Student: A phenylalanine on a helix sits in the middle of this site, on an AgmX/PglI C-terminal domain-containing protein from Xanthomonadaceae. The binder is a nanobody, and both chains are numbered sequentially.

Target: MTAFILLALQLATAPVSFEQAKVLADSYEASLSPSAKLALVKTQGGALGAAFEKCGSLAESPIKPFTVVAHVSEIGATDQTWLSGNSSLAQCVQRKLSTATFPANGGRSFYTSYEFTFEP

Starting binder: QVKLQESGGGLVQPGGSLRLSCASSVPVSNFVYMGWYRQAPGKQRELVAGISRSGRTDYADSVKGRFTISRDDAKNTVFLQMNSLTTEDTAVYYCNAILVRGGIASEYWGQGTQVTVSS

Tutor: That is the target's F52. The nanobody's CDR3 covers it and pairs with the target strand at E115 and T117, while CDR2 meets the target's E53. All structures and outcomes here are computed, not measured. Each design is compared with the template, the best so far.

Student: How does I104T, in CDR3, affect the bound state?

Tutor: It is predicted to stabilise it, and becomes the template. Both side chains only graze the target's L48, E115 and T117, so contacts don't explain the gain. A polar residue may suit this lightly buried spot.

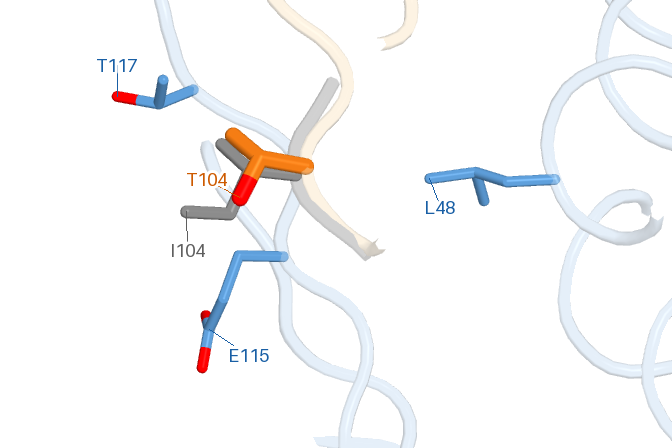
I104T beside the target's L48, E115 and T117, with the old side chain gray, the new one orange and target residues blue. In every panel, a dashed line is a polar contact in that particular model; the text counts only contacts that most of the models share.

Student: Does S52T, in CDR2, disrupt association?

Tutor: Yes, in the prediction. Threonine keeps serine's hydrogen bond and packing with the target's E53, but the binder's A105 loses contact with the target's L48. The added methyl may nudge the pose.

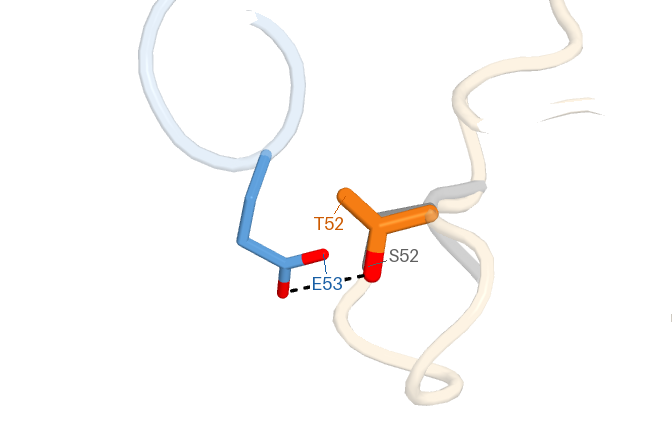
S52T beside the target's E53.

Student: Does I98L, in CDR3, make a weaker binder?

Tutor: Yes, much weaker by prediction. Isoleucine rests on the target's F52, and leucine touches F116 as well. Extra contact evidently needn't help; perhaps isoleucine's branching near the backbone fits this aromatic patch better.

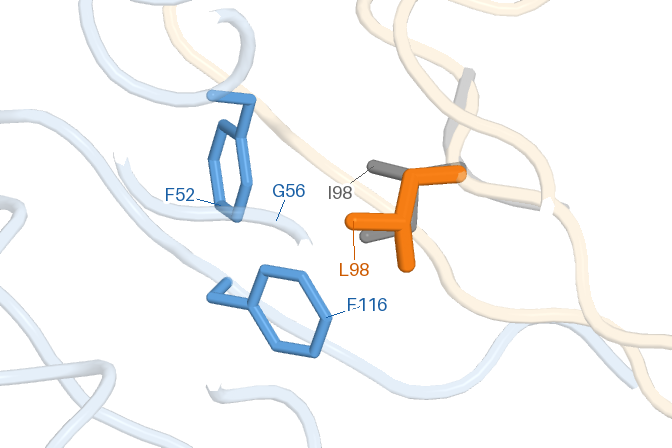
I98L with the target's F52, G56 and F116.

Student: What does S54E/T104V do to the bound state?

Tutor: It is predicted to destabilise it greatly, leaving no reliable pose to inspect. The binder's S54 hydrogen-bonds to the target's E53, which a glutamate might repel. Valine also removes the hydroxyl at 104, so the blame can't be assigned.

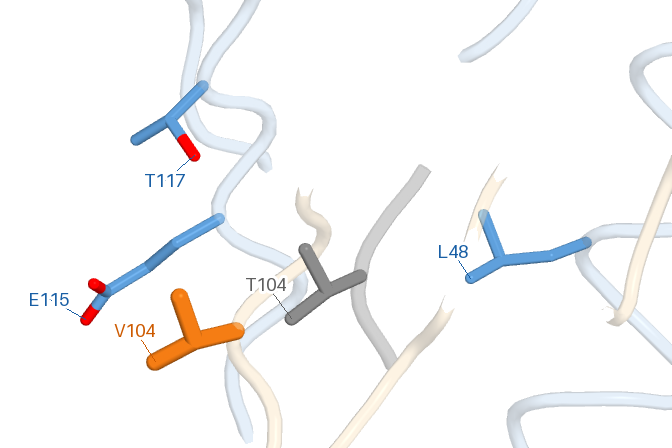
T104V with the target's L48, E115 and T117.

Student: Is association disrupted by G103P, in CDR3?

Tutor: No, predicted association is about the same, and the template stays. Proline keeps glycine's backbone hydrogen bond to the target's E115 and adds packing on V41 and Q44. Meanwhile the binder's V32 loses the target's F52, possibly offsetting that.

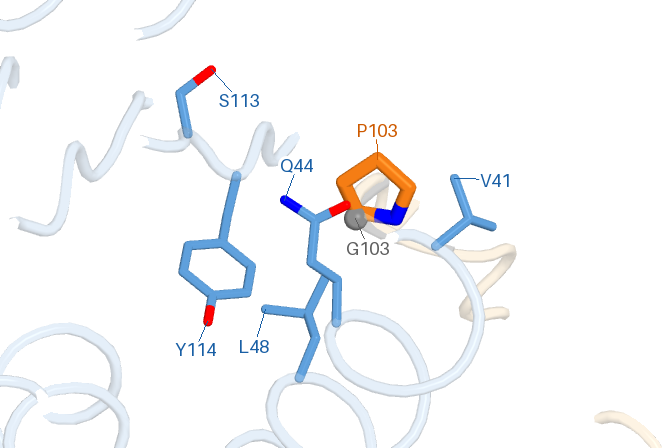
G103P near the target's V41, Q44 and L48.

Student: Does Y33R, in CDR1, weaken binding?

Tutor: No, predicted binding is stronger, and this becomes the template. Tyrosine lies against the target's G56 and S57. Arginine stays on G56 and hydrogen-bonds to its backbone, plausibly suiting a carbonyl exposed near the helix end. The binder's S54 also gains a backbone bond to the target's E53, though some contacts elsewhere go.

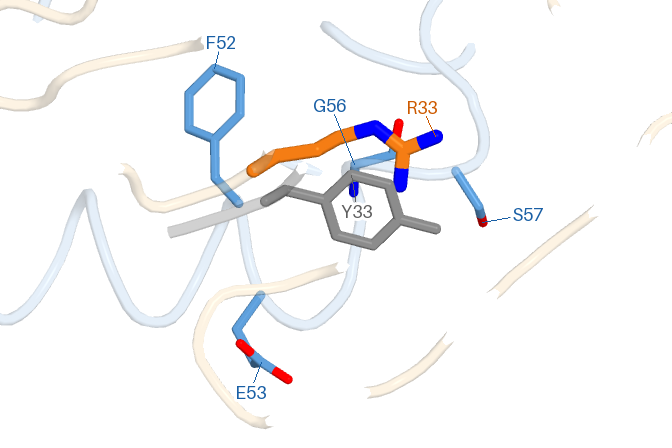
Y33R with the target's F52, E53, G56 and S57.

Student: How does the bound state respond to R33Q/S106I?

Tutor: It is strongly destabilised in the model. Glutamine still touches the target's G56 but loses the hydrogen bond. In CDR3, isoleucine adds the target's F118 to serine's contact with E119. The lost bond is a plausible cause, but the mutations aren't separated.

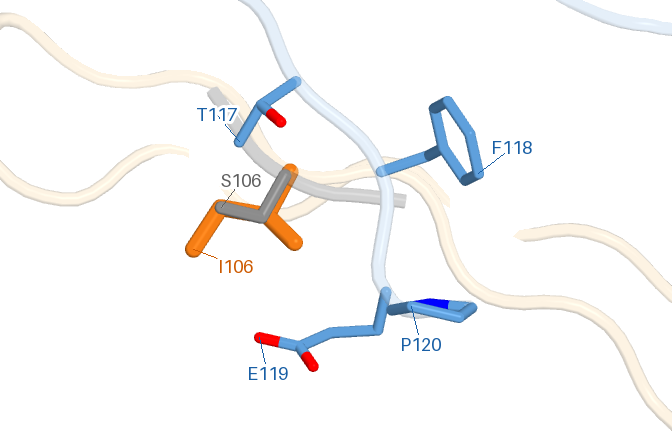
S106I with the target's T117, F118 and E119.

Student: Does R33P disrupt association?

Tutor: Yes, severely, according to the prediction. Proline touches the target's F52 but gives up both the packing and the bond at G56. It has no hydrogen-bond donor and may also strain CDR1.

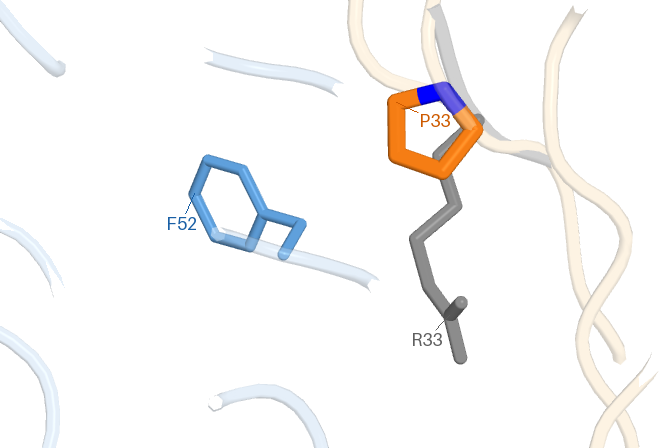
R33P beside the target's F52, with the old binder laid onto the new pose.

Student: Is the binder weaker with S54A/G102A?

Tutor: Yes, it is expected to be far weaker. Alanine at 54 loses serine's hydrogen bonds to the target's E53. In CDR3, alanine at 102 touches the target's V41 but loses glycine's backbone bond to G45. Either loss could matter.

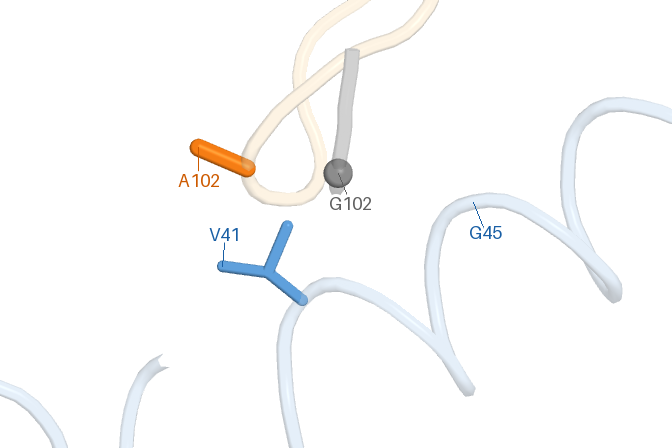
G102A with the target's V41 and G45.

Student: What is the impact of N30R/R33K, both in CDR1?

Tutor: The modelled bound state is much less stable. Neither residue at 30 makes steady contact, and lysine only brushes the target's G56 and S57, without arginine's bond. That suggests charge alone is insufficient at 33, although N30R may contribute.

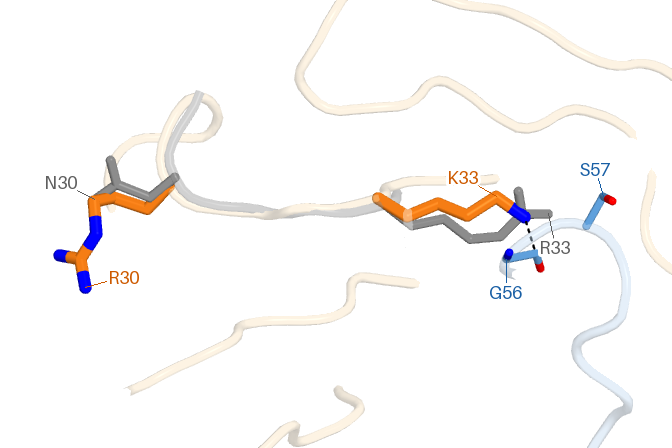
R33K and N30R, with the target's G56 and S57.

Student: Does G103P/E107D, in CDR3, disrupt association?

Tutor: No, it is predicted to promote it, and both mutations enter the template. Proline again adds packing on the target's V41 and Q44. The shorter aspartate keeps the target's F116 but leaves I63. The binder's R101 gains a salt bridge to the target's E119, and its S106 bonds to the backbone of T117. Proline alone was neutral on an earlier template and E107D has no solo design, so the credit goes to the pair.

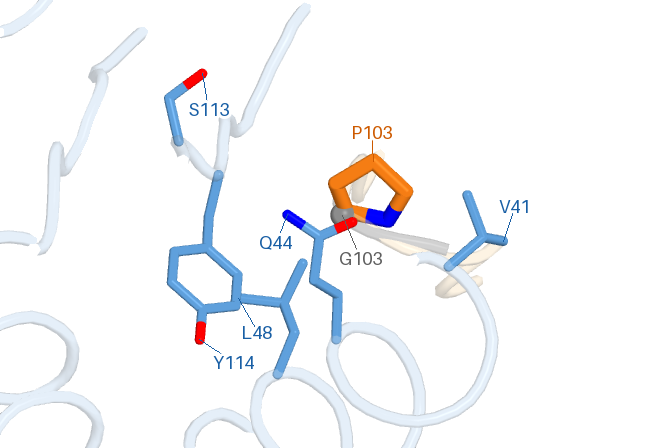
G103P with the target's V41, Q44, L48, S113 and Y114.

Student: Does R56Y, in CDR2, give a weaker binder?

Tutor: No, predicted binding is essentially unchanged, so it isn't kept. Arginine bonds to the backbone of the target's E53, whereas tyrosine makes no lasting contact. The binder's S54 regains a backbone bond to E53, while its S52 and R53 lose their bonds to that residue.

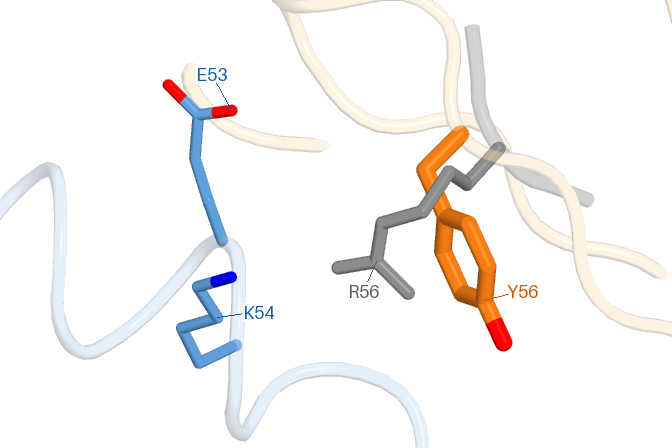
R56Y near the target's E53 and K54.

Student: And how does R56H affect the bound state?

Tutor: Its computed stability is about the same. Histidine also drops the bond to the target's E53, and the binder's S54 again gains one, perhaps compensating.

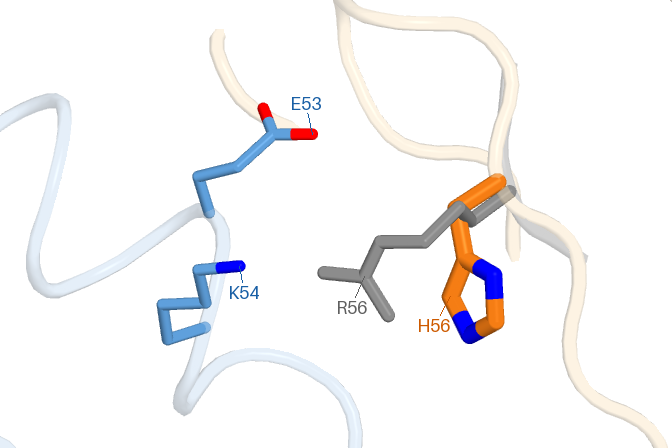
R56H near the target's E53 and K54.

Student: Does S106A interfere with association?

Tutor: No, modelled association is much as before. Alanine loses serine's bond to the target's T117 backbone and its packing on E119, so that hydroxyl seems dispensable.

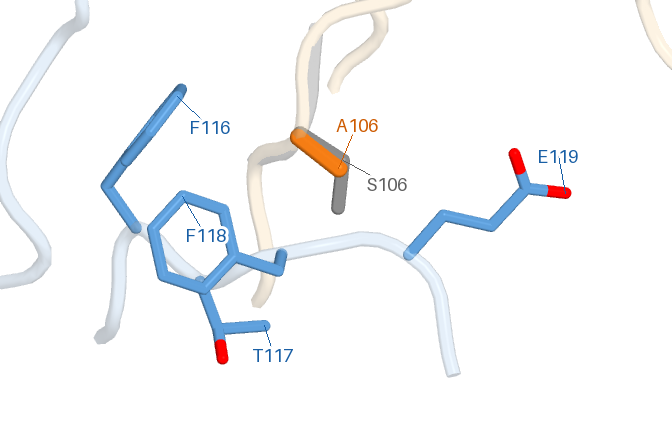
S106A with the target's F116, T117, F118 and E119.

Student: Does Y108N, in CDR3, weaken the binder?

Tutor: No, expected binding hardly changes. Tyrosine packs against and hydrogen-bonds to the target's E119, which the shorter asparagine scarcely reaches. Contacts with this flexible end of the target may be worth little.

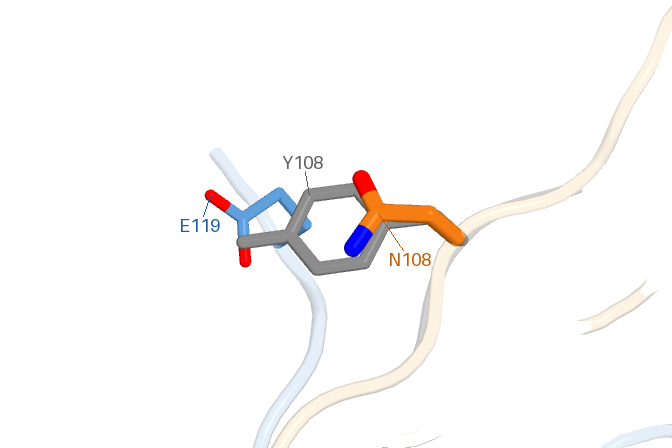
Y108N beside the target's E119.

Student: What happens to the bound state with R101Q/A105S, in CDR3?

Tutor: It is predicted to be roughly unaltered, so the template stays. Glutamine loses the salt bridge to the target's E119. Serine keeps alanine's strand pairing and its packing on the target's F52 and F116, adding a bond to the E115 backbone. The effects could be small or could cancel.

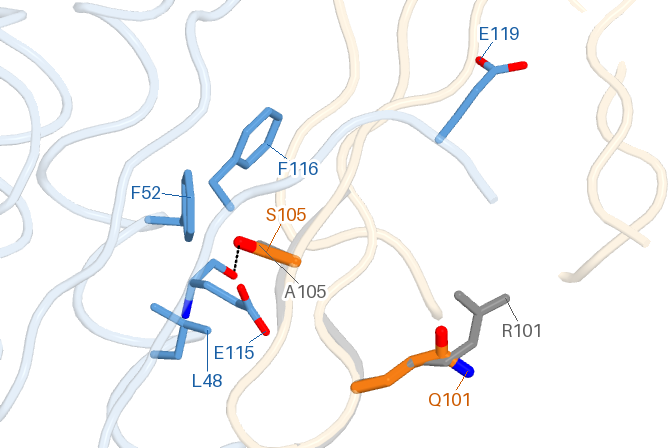
A105S and R101Q with the target's L48, F52, E115, F116 and E119.

Student: Does G102D disrupt association?

Tutor: Yes, the predicted disruption is large. Aspartate touches the target's V41 and Q44, and a side-chain bond to G45 replaces glycine's backbone bond. The binder's V100 also loses the target's G45. Probably a side chain here keeps the loop from lying close to the helix, which would fit the design carrying G102A too.

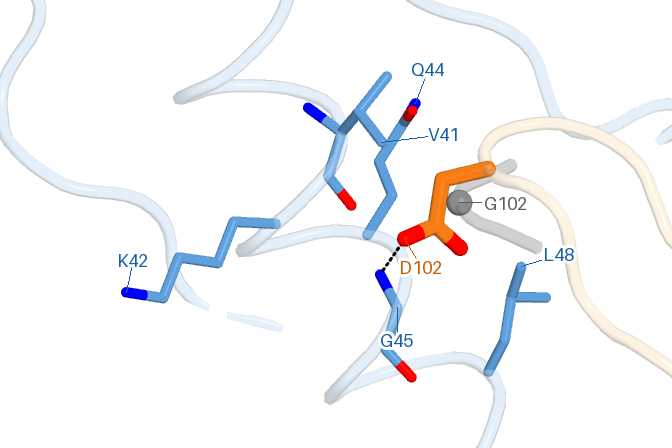
G102D with the target's V41, K42, Q44, G45 and L48.

Student: Does R56S make binding weaker?

Tutor: No, predicted binding is about level. Serine loses the backbone bond and only skims the target's E53. As with tyrosine and histidine, arginine's bond appears optional.

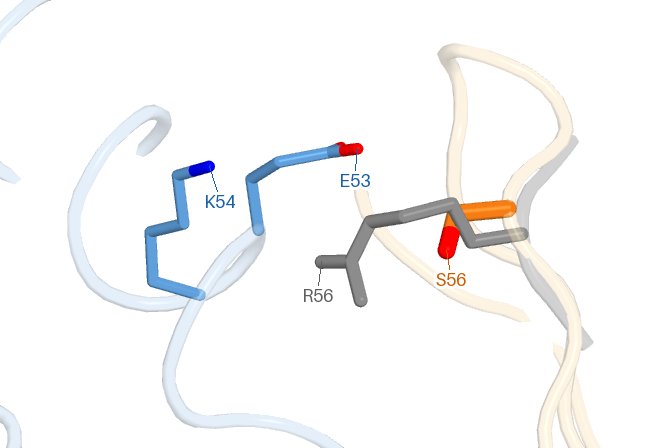
R56S near the target's E53 and K54.

Student: Which design comes out best overall?

Tutor: The one carrying Y33R/G103P/I104T/E107D. It is predicted to bind far better than the start, with a confidently modelled interface.

Final binder: QVKLQESGGGLVQPGGSLRLSCASSVPVSNFVRMGWYRQAPGKQRELVAGISRSGRTDYADSVKGRFTISRDDAKNTVFLQMNSLTTEDTAVYYCNAILVRGPTASDYWGQGTQVTVSS

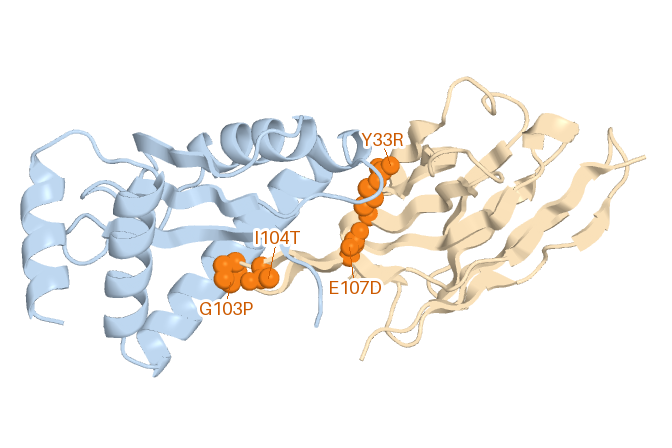
The whole final complex, with the target pale blue, the binder pale orange and side chains that differ from the start as orange spheres.

Student: So what does this target want from a binder?

Tutor: The predictions favor a CDR3 that covers the target's L48, F52 and F116 and pairs its backbone with E115 and T117. On the binder, that means isoleucine at 98, the hydrophobic V100, glycine at 102 against the helix and a small residue at 105. They prefer threonine to isoleucine at 104, and favor P103 together with D107.

Outside CDR3, they favor arginine at 33, bonding to the target's G56 backbone, and serines at binder positions 52 and 54 facing the target's E53, though the evidence for 54 comes only from paired mutations. Binder positions 56, 106 and 108 tolerate some change without gain.

They argue against leucine at 98, threonine at 52, proline at 33 and aspartate at 102, and less certainly against other side chains at 102, glutamine or lysine at 33, and an acid at 54.